Mutations in a minibinder directed at a lytic transglycosylase domain

A protein surface that mixes oily side chains with charged and polar ones poses a double problem: a binder must shield the former from water without burying the latter unpaired. The surface here belonged to a lytic transglycosylase domain-containing protein from Solirubrobacterales, and the binder was a helical protein of 67 residues. All structures and outcomes were computed by structure prediction, and none was tested experimentally.

Target sequence: MVAVGVLVIVSWPTVHHDIQRIVLPLTHADIIRQQAQEKQLDPGLIAAVIDAESKFNDQDTSSAGALGLMQLEPDTARFIARRSGATNFHIADLSTPQVNIAYGAWYLHYLLQRYGGNEALALAAYNGGEANVDRWLVTASQSGRDFTVAQIPFPETRAYVGKVLGLRASYRAAYASELGI

Starting binder sequence: MSKEFLKEYNIDTKKIKEFYGPRYKEILKKAEEILDQVVEVQKNPNDKDAQKKLQKLREELQELKKQ

In silico complex, binder last:
Amino acid sequence: MVAVGVLVIVSWPTVHHDIQRIVLPLTHADIIRQQAQEKQLDPGLIAAVIDAESKFNDQDTSSAGALGLMQLEPDTARFIARRSGATNFHIADLSTPQVNIAYGAWYLHYLLQRYGGNEALALAAYNGGEANVDRWLVTASQSGRDFTVAQIPFPETRAYVGKVLGLRASYRAAYASELGI
Amino acid sequence: MSKEFLKEYNIDTKKIKEFYGPRYKEILKKAEEILDQVVEVQKNPNDKDAQKKLQKLREELQELKKQ
């Protein structure tokens, strides 16, 4: 038995798990679990979107005015409020983690419903806009082709989709207990 | 806080400091203790005290992260 080789092989899954729990941020796991359950989402997907959008900085504001943990644009948040029946929504509420995650999770659920459960398309719309994704799908349909992630014309959106899906896998592996997986 | 630990696991201390703020050194010190203890548990897999120490270190890290 090669003790050194055996120790390295056996140690990698455990060491990787502990390393990932150090380098991947996670806050508000209770809110993420609650919202994932309410919106029938993978809590790892919500965590991955928060990481990609704000790295869990709840006061992050982009130059374009996107707000908070899930980087919701004011017009998107107003759309969510109207569709969800909110009567007292204020843009300033998006700085609150509970409100921000609730609205972002609602929007993820909405996009998943819109694109037939296709996570890559929903994420492309989250980053690049529904109008753009819809246009790309029409173009692909007219050419008799299925639309794939590789065909996303916006390099930033294409990279975003890959990044979030990779992060989801990492969050599910590193934080299964905290996320209720 | 061992420089070998940071290099071996490609840990970016700038990102850790950004996320954990002033406590990042405590986080990294606890992380090193955990990784050392993982090696100890693997050398002695039937040692219940070593396993219990590892679990305690992991719990301490989670507590530090909440502060």
């Amino acid at each position: 038995m090669v003790a050194v080789g055996v120790l390295v092989i056996v140690s990698w899954p455990t060491v990787h798990h502990d390393i990932q729990r150090i380098v991947l941020p996670l806050t508000h796991a209770d809110i993420i679990r609650q919202q994932a359950q309410e919106k029938q989402l993978d809590p790892g997907l919500i965590a991955a979107v928060i990481d990609a959008e704000s790295k869990f900085n709840d006061q992050d504001t982009s130059s374009a005015g996107a707000l908070g943990l899930m980087q919701l644009e004011p017009d998107t948040a107003r759309f969510i409020a109207r569709r969800s029946g909110a009567t007292n929504f204020h843009i300033a509420d998006l700085s609150t983690p509970q409100v921000n995650i609730a609205y972002g999770a609602w929007y993820l659920h909405y996009l998943l419903q819109r694109y037939g459960g296709n996570e890559a398309l929903a994420l492309a719309a989250y980053n690049g806009g529904e109008a753009n994704v819809d246009r790309w799908l029409v173009t692909a349909s007219q050419s008799g082709r299925d639309f794939t992630v590789a065909q996303i014309p916006f390099p930033e959106t294409r990279a975003y989709v890959g990044k979030v899906l990779g992060l989801r896998a990492s969050y599910r592996a590193a934080y299964a207990s905290e996320l209720g997986i | 806080m061992s420089k070998e630990f940071l290099k071996e696991y490609n840990i970016d201390t700038k990102k850790i400091k950004e996320f954990y703020g002033p406590r990042y050194k405590e986080i990294l010190k606890k992380a090193e203790e955990i990784l050392d203890q993982v090696v100890e548990v693997q050398k002695n897999p039937n040692d219940k005290d070593a396993q219990k120490k590892l679990q305690k270190l992991r719990e301490e890290l989670q507590e530090l992260k909440k502060q």

Each design was compared with the parent sequence, meaning the best one found up to that point. Mutations always refer to the binder. The starting binder had no reliably predicted position on the target, so its residues had no assignable contacts.

The first design changed tyrosine 9 to asparagine in helix 1, phenylalanine 19 to histidine in helix 2, and alanine 31 to threonine and leucine 35 to proline in helix 3. The modelled interface deteriorated, and the binder remained unplaced. Proline tends to break helices, but its effect could not be separated from the others.

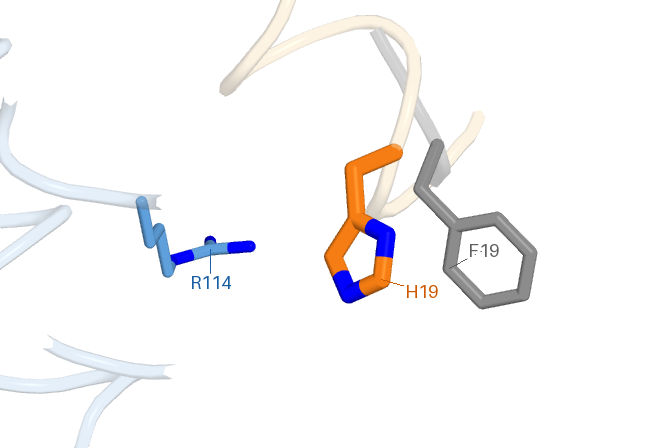
Phenylalanine 19 to histidine near target Arg114, with the old binder overlaid on the new pose, the old side chain in gray, the new one in orange and target residues in blue. The close-ups each come from a single predicted structure, whose polar contacts are dashed; only those that persist from model to model count as bonds in the text.

Valine 38 to methionine put a longer, more flexible side chain in helix 3. Computed binding went down. With neither version docked reliably, no contacts could explain why.

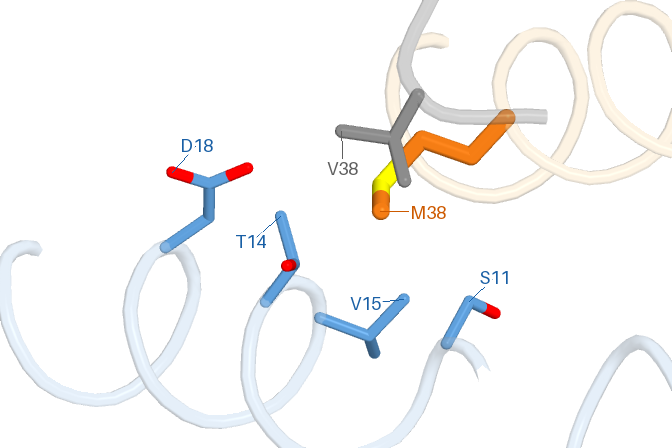
Valine 38 to methionine, with target Ser11, Thr14, Val15 and Asp18.

The next design combined leucine 35 to methionine with glutamine 42 to tyrosine, both in helix 3. It lowered computed binding and again gave no dependable complex to interpret.

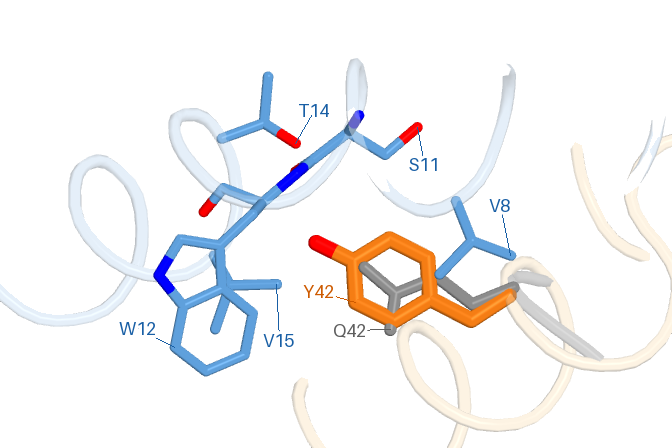
Glutamine 42 to tyrosine near target Val8, Ser11, Trp12, Thr14 and Val15, with the old binder overlaid on the new pose.

Alanine 31 to tryptophan replaced a methyl group in helix 3 with a bulky ring system. The modelled interface deteriorated. The binder's placement stayed uncertain, and the starting sequence remained the parent.

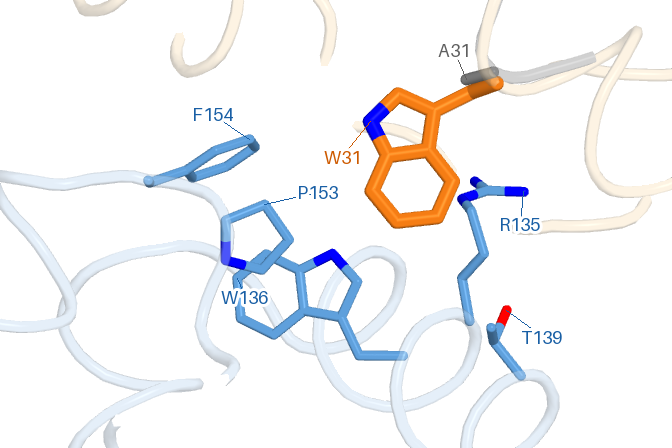
Alanine 31 to tryptophan near target Arg135, Trp136, Thr139, Pro153 and Phe154, with the old binder overlaid on the new pose.

Glutamate 8 to glutamine in helix 1 was then paired with isoleucine 34 to tyrosine in helix 3. Computed binding rose sharply, and this design became the parent sequence. The binder now had a well-defined position along the target's N-terminal region. Its Tyr34 packed against target Val15 and Ile19 and both touched and hydrogen-bonded to Asp18, while its Gln8 only grazed target His16. Tyrosine plausibly suited this mixed patch by offering a ring to the aliphatic groups and a hydroxyl to the carboxylate, although neither mutation was tested alone.

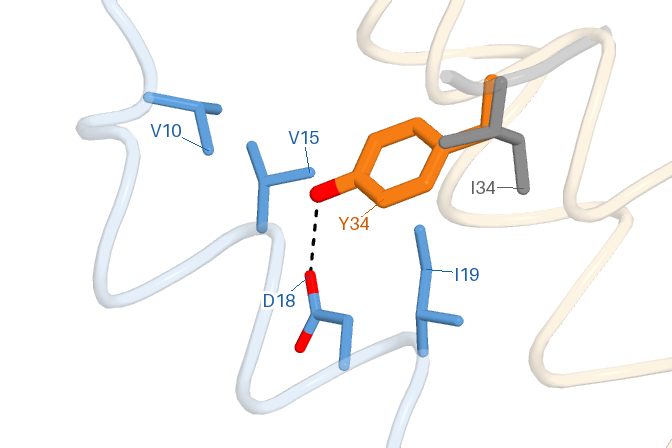
Isoleucine 34 to tyrosine among target Val10, Val15, Asp18 and Ile19, with the old binder overlaid on the new pose.

The following design changed tyrosine 20 to valine and glutamine 42 to valine. Binder Tyr20, in helix 2, had rested on target Ile22 and hydrogen-bonded to its backbone, while binder Gln42 had packed on and hydrogen-bonded to target Trp12. The modelled interface deteriorated severely, and the defined position was lost. Valine is short and has no polar side-chain group, so either mutation could have removed an anchor.

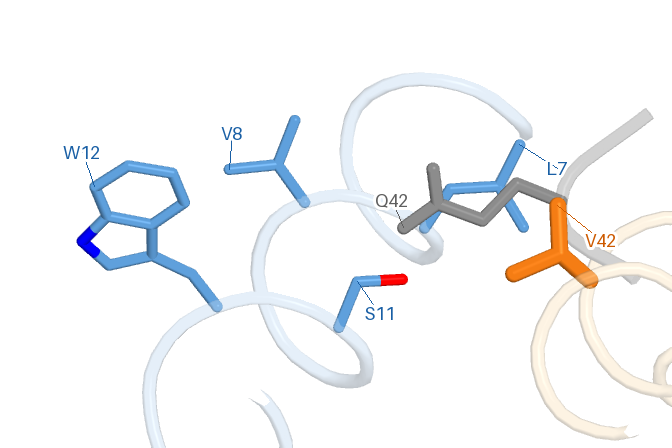
Glutamine 42 to valine, with target Leu7, Val8, Ser11 and Trp12.

Lysine 15 to arginine altered a helix 2 residue that lay against target Pro25 and Lys55 and formed a salt bridge with target Asp51. Computed binding went down. Arginine kept those contacts and added a hydrogen bond to the backbone of target Val23, so the contacts did not explain the decline. Its broader charged group may have fitted less comfortably.

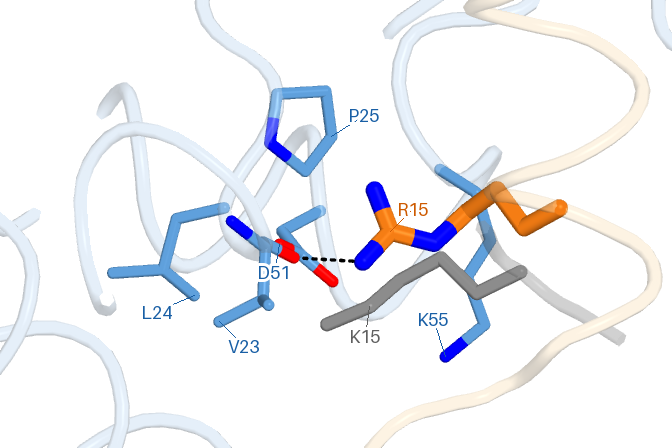
Lysine 15 to arginine, with target Val23, Leu24, Pro25, Asp51 and Lys55.

Another design combined glutamate 18 to lysine, tyrosine 34 to isoleucine, leucine 35 to methionine and glutamine 51 to glutamate. Binder Glu18, in helix 2, had hydrogen-bonded to target Asn57, and Tyr34 had covered the patch around target Asp18. Binder Leu35 had packed on target Trp12 and Ile19, and Gln51, in helix 4, had brushed target Ile9. Computed binding fell steeply, leaving no reliable placement. Since Gln8 was still present, the result was consistent with a major role for Tyr34, but the other mutations could also have contributed.

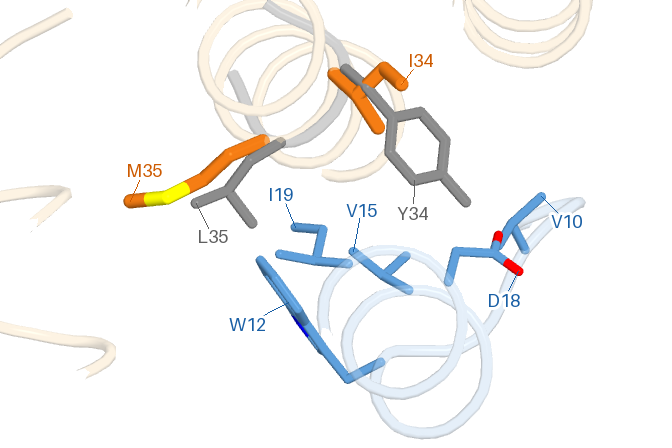
Tyrosine 34 to isoleucine and leucine 35 to methionine near target Val10, Trp12, Val15, Asp18 and Ile19, with the variant overlaid on the earlier pose.

Glutamate 18 to asparagine shortened and neutralized the binder residue that hydrogen-bonded to target Asn57. The modelled interface improved, and the mutation was carried forward. Asn18 only lightly touched target Lys55 and Asn57, and binder Tyr34 lost its packing on target Ile19. These losses did not account for the gain, though a small neutral group may have been easier to accommodate at this edge.

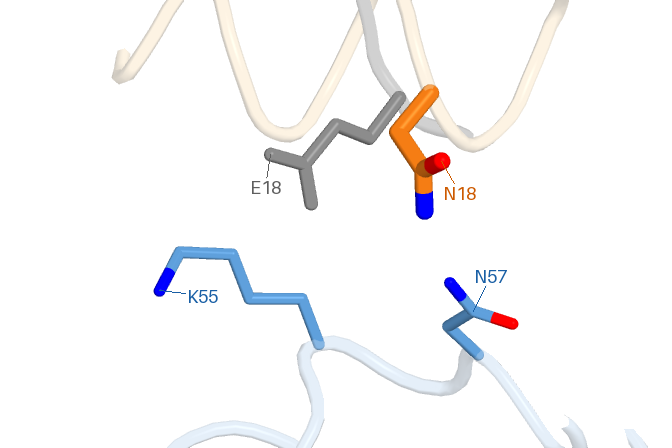
Glutamate 18 to asparagine, with target Lys55 and Asn57.

Phenylalanine 5 to tryptophan and tyrosine 9 to threonine in helix 1 came together with isoleucine 16 to leucine and tyrosine 20 to glutamate in helix 2. Binder Phe5 and Tyr9 had both packed on target Ile19, with Tyr9 also touching and hydrogen-bonding to target His16. Binder Ile16 had met target Val23, and Tyr20 had held target Ile22. The modelled interface deteriorated greatly, and the binder no longer docked reliably. Removing two tyrosine rings probably exposed nonpolar target surface, but no single mutation could be blamed.

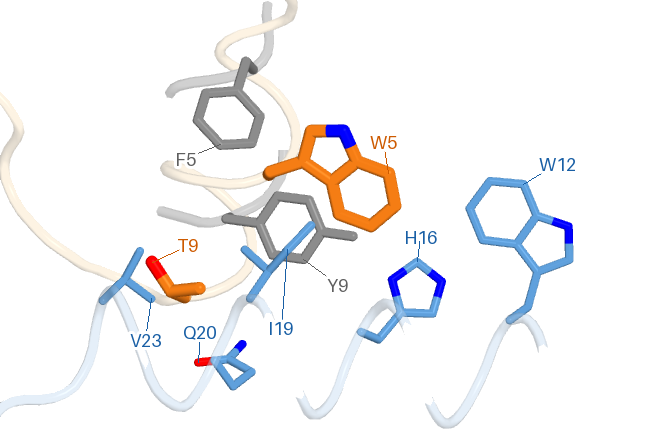
Tyrosine 9 to threonine and phenylalanine 5 to tryptophan near target Trp12, His16, Ile19, Gln20 and Val23, with the variant overlaid on the earlier pose.

Leucine 35 to phenylalanine enlarged the side chain lying against target Trp12 and Ile19. Computed binding stayed about level, and the parent sequence was retained. Phenylalanine reached the same partners, while binder Tyr9 gained packing on target Gln20 and Tyr34 regained target Ile19. Either nonpolar side chain apparently covered this spot adequately.

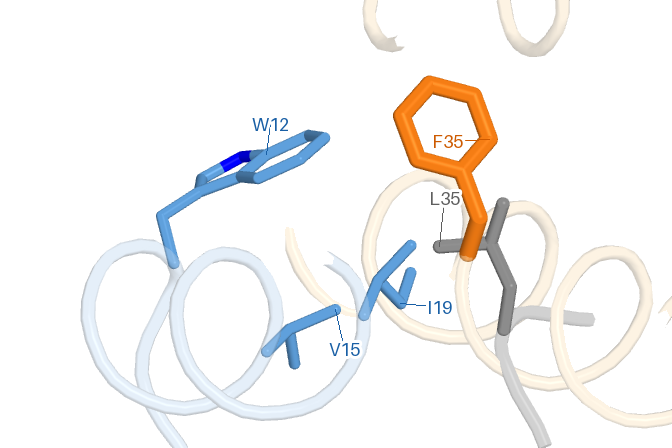
Leucine 35 to phenylalanine, with target Trp12, Val15 and Ile19.

The next design introduced lysine 14 to glutamate, glutamate 26 to aspartate, valine 38 to glycine and glutamine 51 to asparagine. Of the old residues, only Val38 had steady contacts, with target Trp12 and Val15. Computed binding went up, and all four mutations entered the parent sequence. Glu14 grazed target Lys55, Gly38 grazed Trp12 and Val15, Asn51 grazed Ile9, and Asp26 stayed clear of the target.

Elsewhere, binder Asp12 gained a salt bridge with target Lys55, and binder Tyr34 and Leu54 gained packing on target Val10 and Val15, respectively. Binder Lys65 lost a hydrogen bond to the backbone of target Arg21. Glycine may have let the helices settle closer, and the charge reversal at position 14 may have suited target Lys55, but neither effect was isolated.

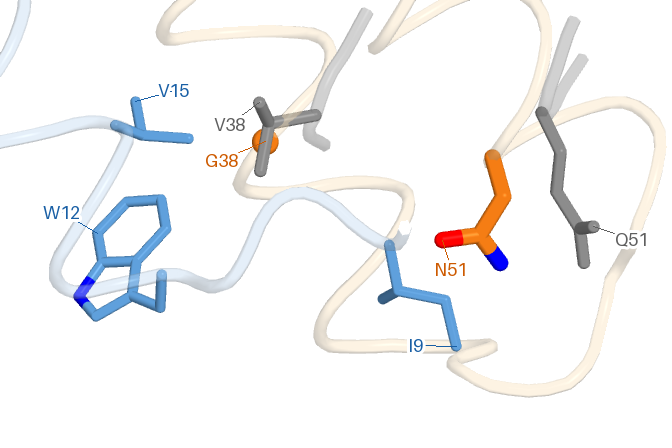
Valine 38 to glycine and glutamine 51 to asparagine, with target Ile9, Trp12 and Val15.

Phenylalanine 19 to leucine affected a helix 2 ring that spanned target Pro25 and Thr27. The modelled interface deteriorated. Leucine still touched Pro25 but no longer reached Thr27, suggesting that this loop called for the larger, flatter side chain.

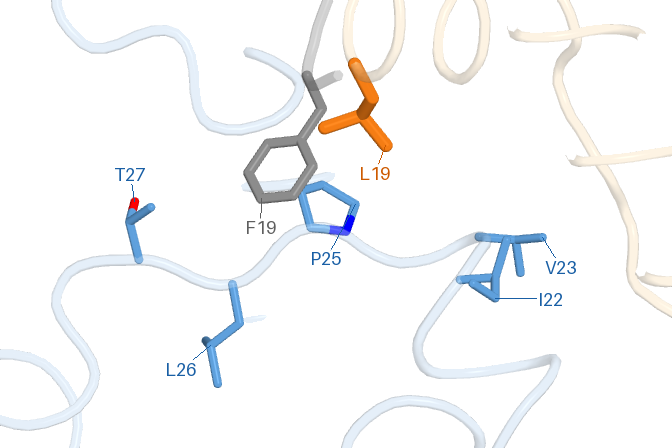
Phenylalanine 19 to leucine, with target Ile22, Val23, Pro25, Leu26 and Thr27.

Glutamine 55 to phenylalanine changed a helix 4 residue in marginal contact with target Val8 and Val10. Computed binding was essentially unchanged, and the mutation was not kept. The ring packed on both valines, and binder Lys52 gained contact with target Leu7. Extra packing on this peripheral loop appeared to offer little.

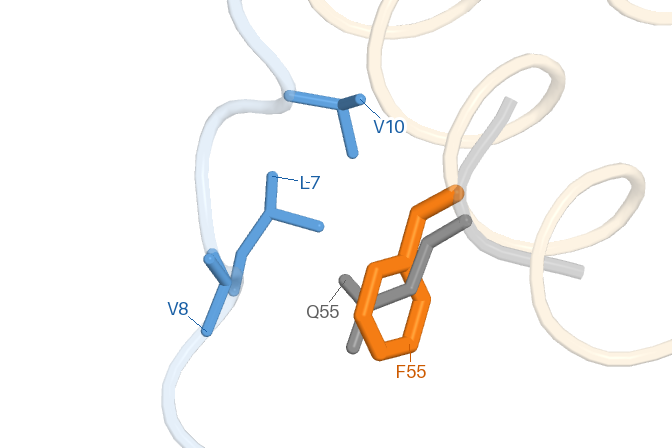
Glutamine 55 to phenylalanine, with target Leu7, Val8 and Val10.

Tyrosine 20 to asparagine replaced the residue that both packed on target Ile22 and hydrogen-bonded to its backbone. Computed binding went down. Asparagine preserved the hydrogen bond but not the packing. Binder Phe19 also shifted from target Thr27 to Leu24 and Leu26, and binder Lys65 no longer sat beside the like-charged target Arg21. The ring probably mattered in its own right, in keeping with the poorer designs that carried valine or glutamate here.

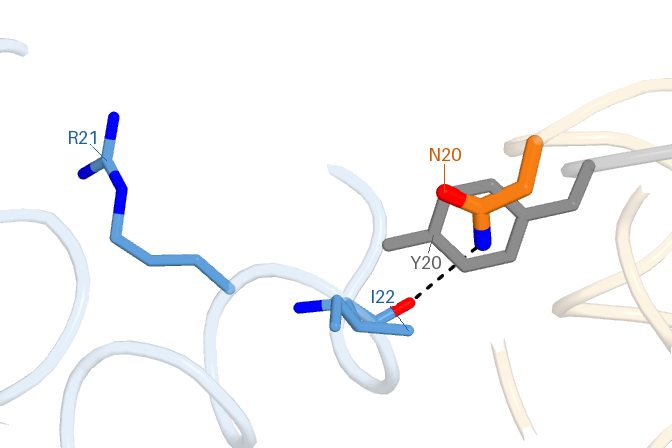
Tyrosine 20 to asparagine, with target Arg21 and Ile22.

The best design overall carried Gln8, Glu14, Asn18, Asp26, Tyr34, Gly38 and Asn51. Its modelled interface was confidently predicted and far better than that of the starting binder.

Final binder sequence: MSKEFLKQYNIDTEKIKNFYGPRYKDILKKAEEYLDQGVEVQKNPNDKDANKKLQKLREELQELKKQ

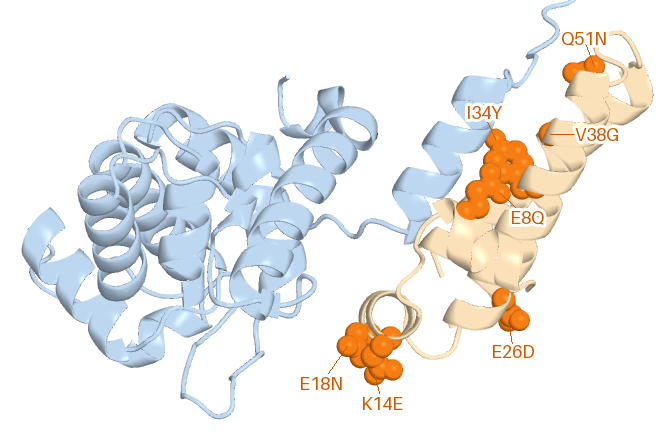
The whole final complex, with the target in pale blue, the binder in pale orange and side chains that differ from the start as orange spheres.

Overall, the predictions favored nonpolar cover along the target's N-terminal region, with polar groups where partners were available. Binder Tyr34 covered target Val10, Val15 and Ile19 and hydrogen-bonded to Asp18, which also formed a salt bridge with binder Arg58. Binder Phe5 and Tyr9 covered target Ile19, with Tyr9 also bonding to His16. Target Trp12 was met by binder Val39, Gln42 and either leucine or phenylalanine at position 35. Binder Tyr20, Ile27 and Leu61 surrounded target Ile22, Ile11 and Ile16 covered target Val23, and Phe19 spanned target Pro25 and Thr27. At the charged edge, binder Lys15 paired with target Asp51 and binder Asp12 with target Lys55, and asparagine was preferred to glutamate at position 18.

The predictions argued against removing the rings at binder positions 19 and 20, against arginine at 15 and, less directly, against giving up tyrosine at 9 or 34. Added bulk at 35 or 55 brought no computed gain, and an extra hydrogen bond did not by itself ensure a better modelled interface.